# Side-chain swaps in a minibinder against a Bacillus IDEAL domain protein

The target is an IDEAL domain-containing protein from Bacillus.

Target sequence: MNHQFAVLEAFRHEYPVCRACCAAKAPGPLDLKKGDVLAITCEKKYVDLLGWFFLININGERQVYMSISDLEDYYLTGKICSFFDLALKMNHLSYKVNQSLDCRNKKEFGMYSEQLRQWKEFQESVYEKDKERV

Starting binder sequence: MSEEEIRKEIERQLQEVLEIIYNAKKEAIRRREGGILEIPFFFAELYEEVMKVRNQILSKLNKKDVEEFREKLKKILKKYLGIN

This is the structural model for those sequences.
Amino acid sequence: MNHQFAVLEAFRHEYPVCRACCAAKAPGPLDLKKGDVLAITCEKKYVDLLGWFFLININGERQVYMSISDLEDYYLTGKICSFFDLALKMNHLSYKVNQSLDCRNKKEFGMYSEQLRQWKEFQESVYEKDKERV
Amino acid sequence: MSEEEIRKEIERQLQEVLEIIYNAKKEAIRRREGGILEIPFFFAELYEEVMKVRNQILSKLNKKDVEEFREKLKKILKKYLGIN
């Protein structure tokens, strides 16, 4: 789908607090857990002094606005990845497993095989959560 | 070549291309100054184009399709990544 992202490690999203420029209160901090799904919708708004925000659907249950800057930071620091990043990662691990067999490297084979198993379980978990959204 | 052997060769070629794309994505992340969501969107589009060709080829399996698959993937890599 368009822009689904998986949460790779738990983090707390803090809404900006602006007492000088707006009367609207941000909700309390948002706790995201590994395996949560963030769907970036096409809806965006500009917030003075803070920049562009996207409307994000979380697990098909909540909608919140997040700034582009925050999303970019979460992506670049490895807190989220796209569903396509997941597919590429699993292909990479499968490639490394095959390479370790070709080179007869038992240590690398064991390591990459276990990583592949773990990432496959993770991908299945996030895809199932994504299917449950309305 | 049996139909199963053709499928295995197609998947093997796909794996190699997706590894190239994976490494290109890592390099794009390493080189970028200033955050942009452009990287995941660009690589999503590239992945989808590759998988589209895979699905087309797998619907019509014969020996000639293995070479056609390889050539189509080379064109996609050249278009998106500049790789010859």

All structures and binding effects here are computed predictions, not experimental measurements.

## Contacts along the two binding helices

The first variant puts asparagine in place of binder Gln15 and lysine in place of Pro40. Gln15, on helix 1, hydrogen-bonds to target Asn91, Ser94 and Asn98; Pro40, on helix 2, rests against target Phe5 and Tyr75. Predicted binding is impaired. The shorter asparagine keeps target Asn91 but loses Ser94 and Asn98, while the lysine leaves Tyr75, perhaps because its charge suits an aromatic patch poorly. The starting design remains the current lead.

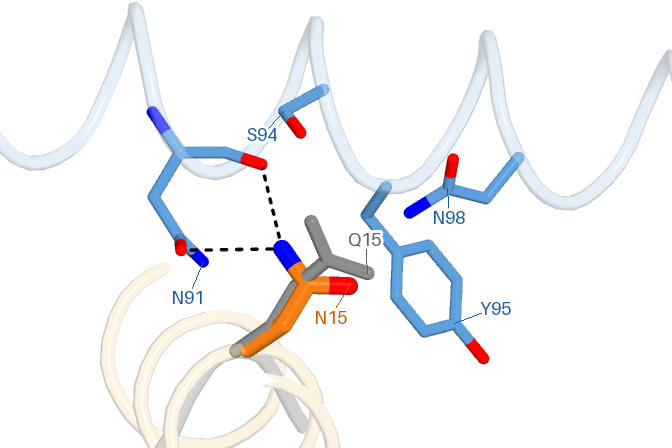
Asparagine in place of Gln15 near target Asn91, Ser94, Tyr95 and Asn98, with the old side chain gray, the new one orange and target residues blue. These views use one predicted model apiece and draw its polar contacts as dashes; some don't hold up in repeat predictions, and the text doesn't count them.

Next come arginine in place of binder Tyr22, which lies against target Leu88, Lys89 and His92, and glutamate in place of Ile39, which grazes target Tyr75. Relative to the current lead, the modelled interaction is much weaker. The binder shifts, the arginine only brushes target Leu88 and His92, and the glutamate makes no lasting contact. Losing a broad aromatic surface may contribute.

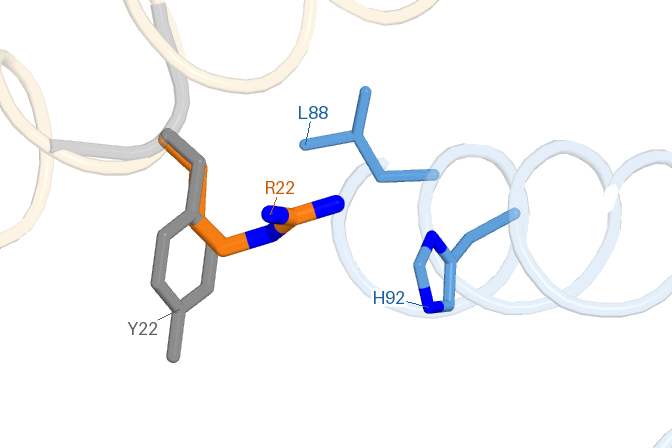
Arginine in place of Tyr22 near target Leu88 and His92, with the old binder overlaid on the new pose.

Another variant has valine in place of binder Pro40, lysine in place of Glu48, which touches target Phe84, and arginine in place of Lys74, outside the interface. Predicted recognition improves, and this becomes the current lead. Valine retains target Phe5 and Tyr75, lysine retains Phe84, and arginine stays clear. Valine may help by restoring a helical backbone hydrogen bond that proline cannot donate, but no swap is isolated.

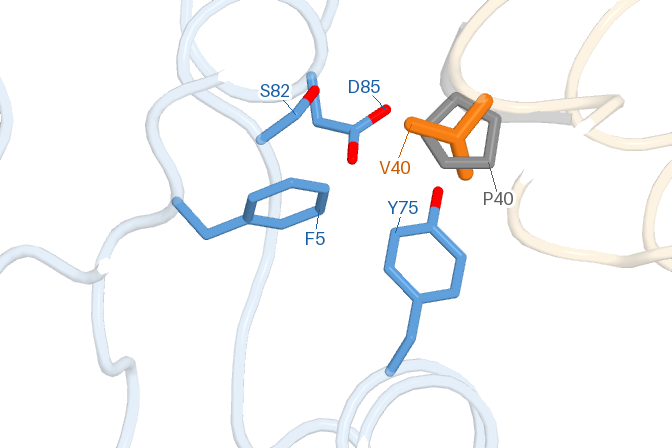
Valine in place of Pro40, with target Phe5, Tyr75, Ser82 and Asp85.

Arginine in place of binder Ile36 comes with tyrosines in place of Ala44 and Lys48. Ile36 touches target Glu72, Tyr75 and Leu76; the other two touch target Phe84. The modelled interaction suffers. Arginine keeps a backbone hydrogen bond to target Glu72 but packs only against Leu76. Binder Tyr44 reaches target Met1 and His3 as well as Phe84, while Tyr48 loses contact. The added bulk may fit poorly.

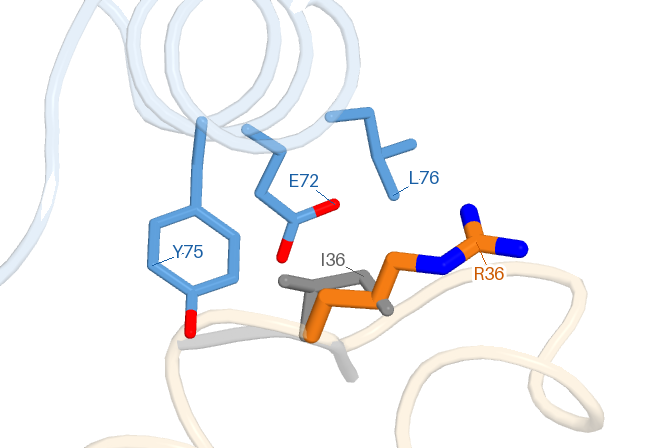
Arginine in place of Ile36, with target Glu72, Tyr75 and Leu76.

Methionines in place of binder Tyr22 and Lys25 accompany tyrosine in place of Leu37. Tyr22 covers target Leu88, Lys25 forms a salt bridge with target Asp85, and Leu37 nestles against target Phe54, Leu71 and Glu72. Predicted engagement fades. Binder Met22 loses contact, and neutral Met25 trades the salt bridge for target Phe84. Tyr37 gains target Phe5 and Ile40 but leaves Phe54. A looser hold by helix 1 is a plausible cause.

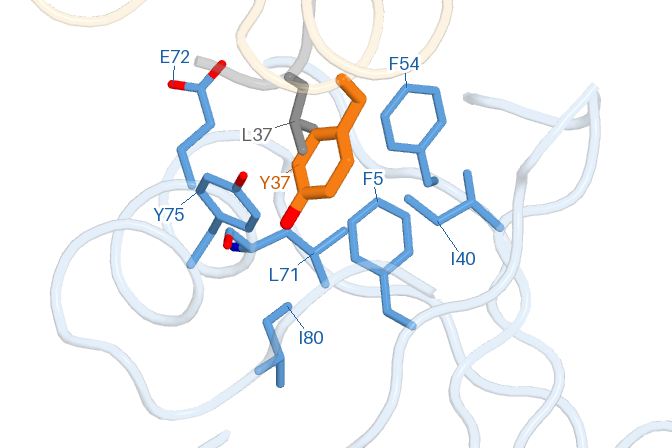
Tyrosine in place of Leu37, with target Phe5, Ile40, Phe54, Leu71 and Glu72.

## The surface around target Leu88 and His92

Alanine in place of binder Val17, which has no target contact, is paired with aspartate in place of Glu19, which hydrogen-bonds to target His92 and lies against it and Tyr95. Computed recognition is poorer. Aspartate keeps the hydrogen bond but no longer packs against His92. Reach may therefore matter as well as charge, although alanine could also affect the binder's fold.

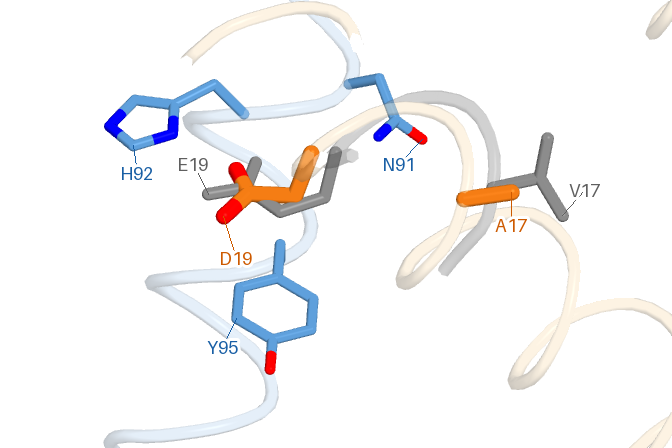
Aspartate in place of Glu19 and alanine in place of Val17, with target Asn91, His92 and Tyr95.

The next variant carries lysine in place of binder Glu19, methionine in place of Ile21 and isoleucine in place of Tyr22. The original residues together cover target Leu88, Lys89, His92 and Tyr95. Predicted binding is severely impaired. None of the replacements holds a steady contact, suggesting that this stretch of helix 1 has lost both its polar and its hydrophobic grip.

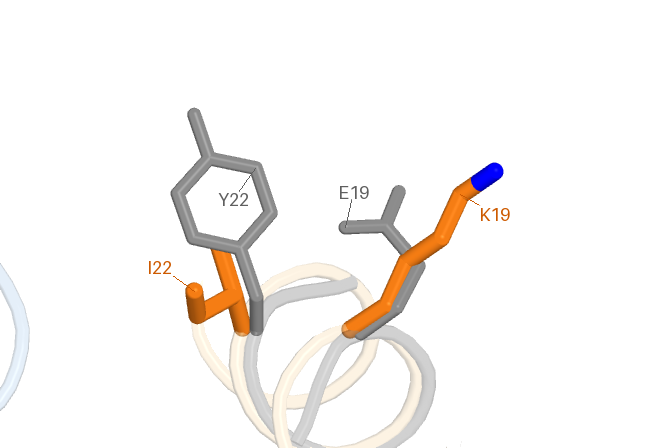
Isoleucine in place of Tyr22 and lysine in place of Glu19, with the old binder overlaid on the new pose and no target residue close enough to draw.

Glutamate in place of binder Lys8, which has no steady partner, joins valine in place of Ile21, which touches target Leu88. The modelled interaction is about as strong as in the current lead, which stays. Valine still reaches Leu88, so a smaller branched side chain appears sufficient, and the glutamate makes no contact.

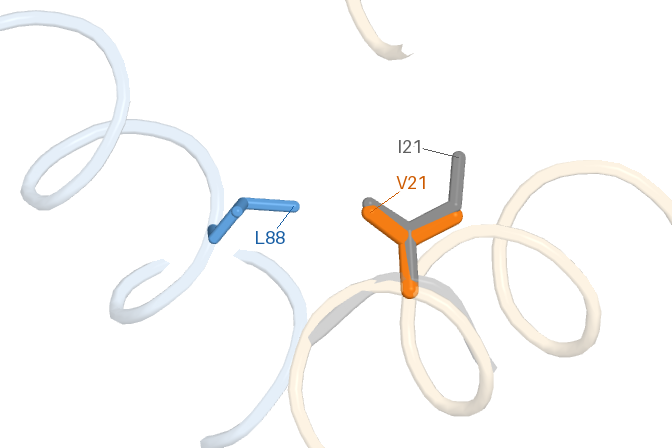
Valine in place of Ile21, with target Leu88.

## The periphery and the patch around target Phe84

Glutamate in place of binder Lys26 and histidine in place of loop residue Asn62 alter positions without steady target contacts. Predicted recognition roughly equals that of the current lead. Neither new residue engages the target, which probably explains the tolerance.

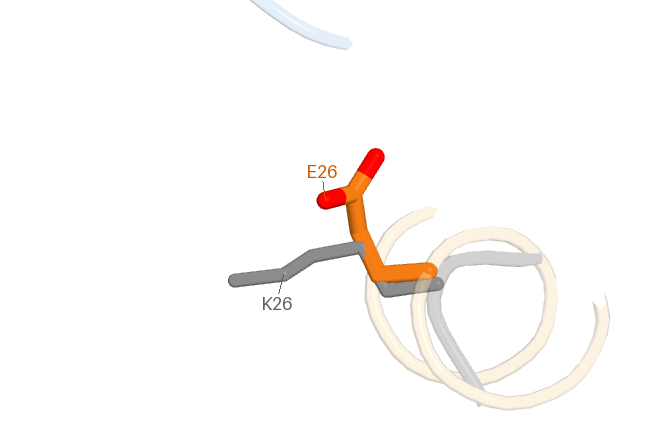
Glutamate in place of Lys26, with no target residue close enough to draw.

Glycine in place of binder Ala44, which touches target Phe84, comes with alanine in place of Asp65, on helix 3 outside the interface. The modelled interaction benefits, and both swaps enter the current lead. Glycine only grazes Phe84 and the new alanine makes no contact, while binder Lys25 regains packing against target Asp85. These small changes do not clearly explain the gain.

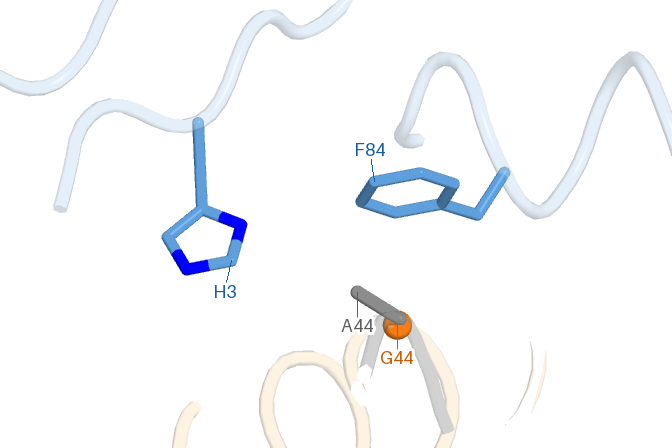
Glycine in place of Ala44, with target His3 and Phe84.

Threonine in place of binder Ile36 is combined with alanine in place of Gly44 and histidine in place of Glu45. Ile36 lies against target Glu72, Tyr75 and Leu76, Gly44 grazes target Phe84, and Glu45 brushes target Met1 and His3. Predicted engagement remains steady, leaving the lead unchanged. Threonine, branched like isoleucine, keeps the same partners; alanine again packs against Phe84, and histidine makes no contact. Glycine at 44 thus seems dispensable.

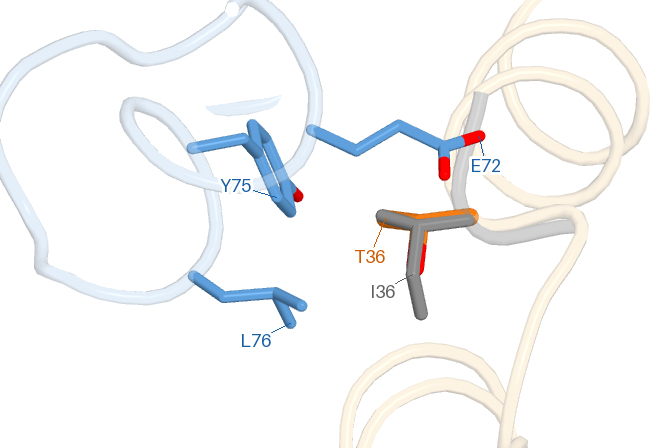
Threonine in place of Ile36, with target Glu72, Tyr75 and Leu76.

## The flanks at target Tyr95 and Leu76

Proline in place of binder Gln15 accompanies lysine in place of Glu19 and phenylalanine in place of Lys48. The old residues contact target Asn91, Tyr95 and Asn98; His92 and Tyr95; and Phe84, respectively. Computed recognition is far poorer. Proline keeps only a backbone hydrogen bond with target Asn91, lysine bonds to Tyr95 instead of His92, and phenylalanine finds no partner. Both helix distortion by proline and the charge reversal could contribute.

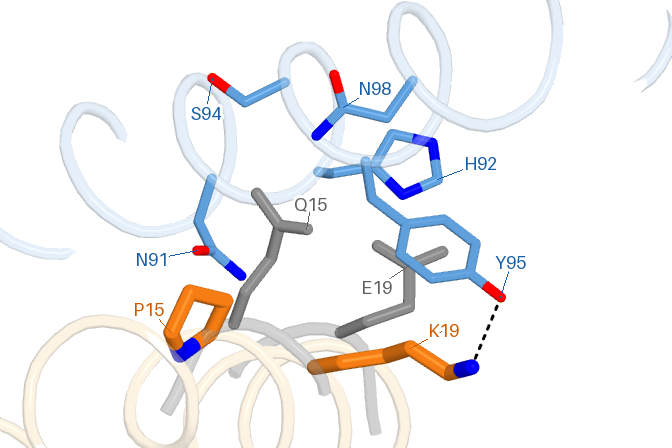
Proline in place of Gln15 and lysine in place of Glu19, with target Asn91, His92, Tyr95 and Asn98.

Threonine in place of binder Gln15, histidine in place of Ile36 and asparagine in place of Glu45 alter residues near target Asn91, Glu72 and His3, respectively. Predicted binding is preserved, and the lead stays. Threonine keeps target Asn91 and Tyr95, histidine keeps Glu72 and Leu76, and asparagine loses contact. The hydrogen bond to target Asn98 disappears, so it seems inessential and is unlikely by itself to explain the first variant.

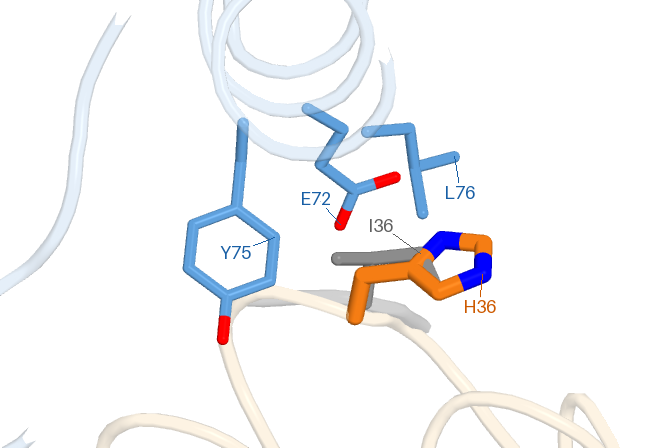
Histidine in place of Ile36, with target Glu72, Tyr75 and Leu76.

Lysine in place of binder Arg32, a loop residue touching target Leu76, joins threonine in place of Ile36, beside it, and glycine in place of Lys48, which touches target Phe84. The modelled interaction is neither stronger nor weaker, so the lead is kept. Threonine again retains its partners. Positions 32 and 48 lose theirs, suggesting that those contacts contribute little.

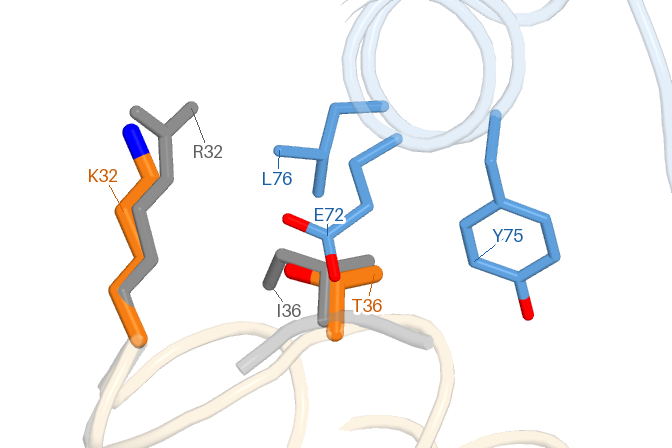
Threonine in place of Ile36 and lysine in place of Arg32, with target Glu72, Tyr75 and Leu76.

Arginine in place of binder Glu19, the partner of target His92, is paired with aspartate in place of Ile29, which touches target Tyr75. Predicted recognition is far poorer than in the current lead. Arginine retains only target Tyr95, and aspartate loses contact. Every variant with a positive residue at 19 has lost the His92 hydrogen bond, suggesting a need for an acceptor, though none isolates the swap.

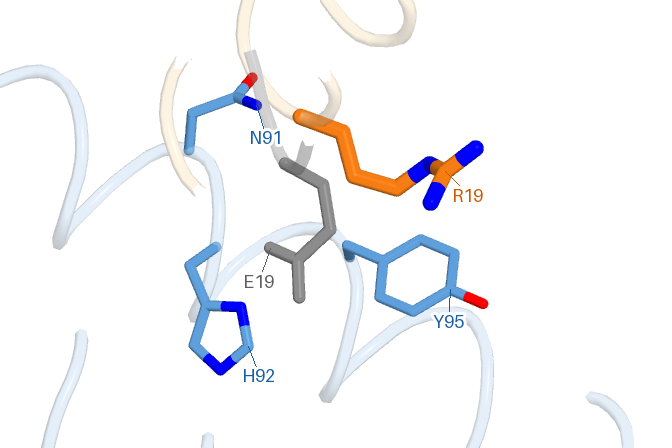
Arginine in place of Glu19, with target Asn91, His92 and Tyr95.

## The sites at target Phe54 and Asn91

Glutamate in place of binder Ile29, beside target Tyr75, comes with phenylalanine in place of Leu37, which contacts target Phe54, Leu71 and Glu72. The modelled interaction is essentially unaffected, and the lead stands. Glutamate only skims Tyr75, while phenylalanine keeps leucine's partners and adds target Phe5, Ile40 and Tyr75. The site apparently accepts a larger hydrophobe, though the swaps could offset each other.

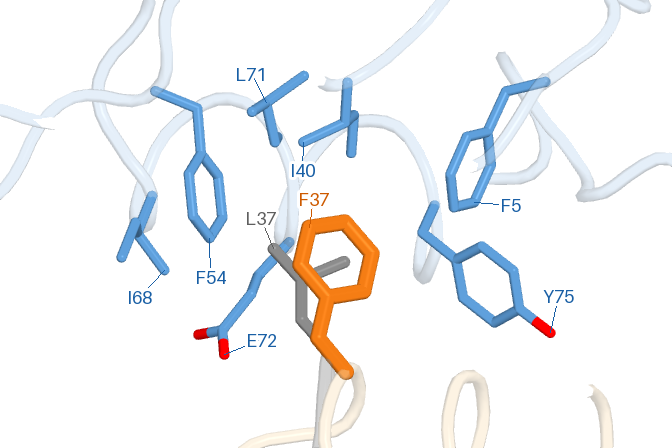
Phenylalanine in place of Leu37, with target Phe5, Ile40, Phe54, Leu71, Glu72 and Tyr75.

Tyrosine in place of binder Gln15 accompanies methionine in place of Leu18 and arginine in place of Leu37. Gln15 bonds to target Asn91 and Asn98, Leu18 touches target Leu88 and Asn91, and Leu37 sits by target Phe54 and Leu71. Predicted engagement fades sharply. Tyrosine adds hydrogen bonds and methionine keeps its partners, but arginine retains only Phe54. A charge in this largely hydrophobic site is the likeliest cost.

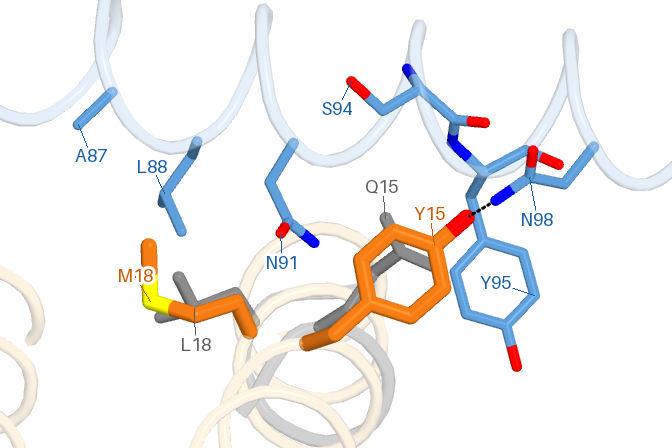
Tyrosine in place of Gln15 and methionine in place of Leu18, with target Leu88, Asn91, Ser94, Tyr95 and Asn98.

Serine in place of binder Gln15 and tyrosine in place of Leu18, both neighbours of target Asn91, come with tryptophan in place of Glu45, which brushes target Met1 and His3. Computed recognition is intact, with no change of lead. Serine bonds to Asn91, tyrosine keeps target Leu88 and Asn91, and tryptophan makes no contact. Position 18 seems to have room for a ring.

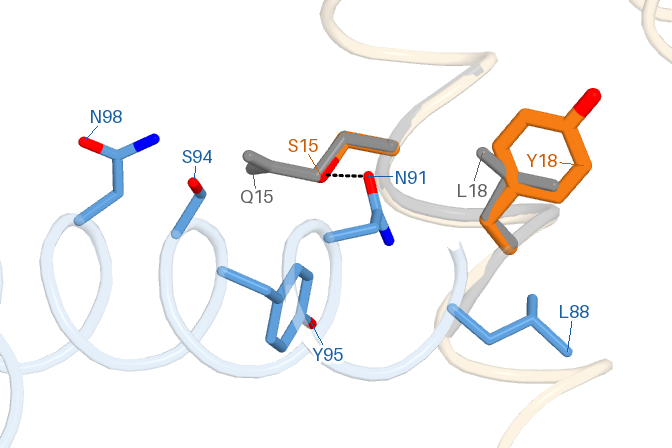
Serine in place of Gln15 and tyrosine in place of Leu18, with target Leu88, Asn91, Ser94, Tyr95 and Asn98.

Tyrosine in place of binder Leu18 is also combined with glutamine in place of Lys25, which pairs with target Asp85 and touches Leu88. Predicted binding is preserved, and the lead stays. Tyrosine again keeps target Leu88 and Asn91, while glutamine hydrogen-bonds to Asp85, apparently an adequate substitute for the salt bridge.

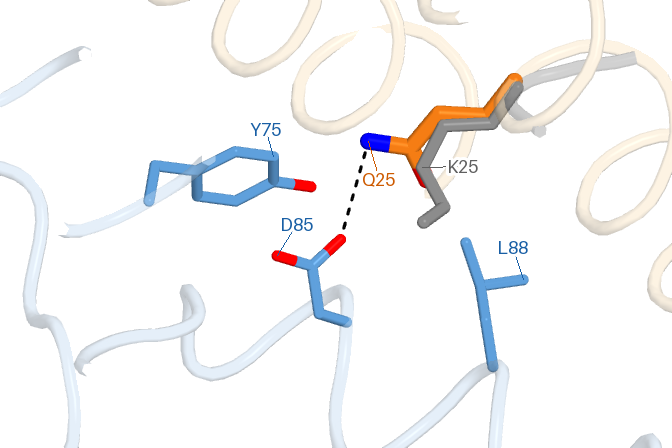
Glutamine in place of Lys25, with target Tyr75, Asp85 and Leu88.

## The interface as a whole

The best design carries Val40, Gly44, Lys48, Ala65 and Arg74. Its interface is confidently modelled, and its predicted binding is far better than that of the starting design.

Final binder sequence: MSEEEIRKEIERQLQEVLEIIYNAKKEAIRRREGGILEIVFFFGELYKEVMKVRNQILSKLNKKAVEEFREKLRKILKKYLGIN

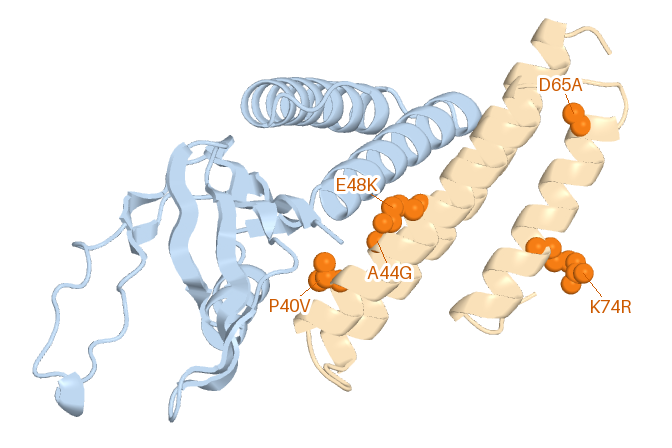
The final complex, with the target pale blue, the binder pale orange and side chains that differ from the start as orange spheres.

On binder helix 1, the predictions favor glutamate at 19 for target His92 and tyrosine at 22 across target Leu88, Lys89 and His92. Position 18 takes leucine or tyrosine and 21 a branched hydrophobe. Glutamine, threonine or serine serves at 15, beside target Asn91, and lysine or glutamine at 25, beside target Asp85.

On helix 2, they favor leucine or phenylalanine at 37 against target Phe54 and Leu71, valine at 40 against target Phe5 and Tyr75, and a small residue at 44. Position 36 accepts isoleucine, threonine or histidine, each keeping a backbone hydrogen bond to target Glu72. Binder Phe41, against target His3 and Phe5, and Tyr47, against target Phe84, Ala87 and Leu88, also carry the interface but remain untested.

Although the swaps come in combinations, the predictions argue most strongly against positive charge at binder positions 19 and 37, proline at 15 and loss of the tyrosine at 22.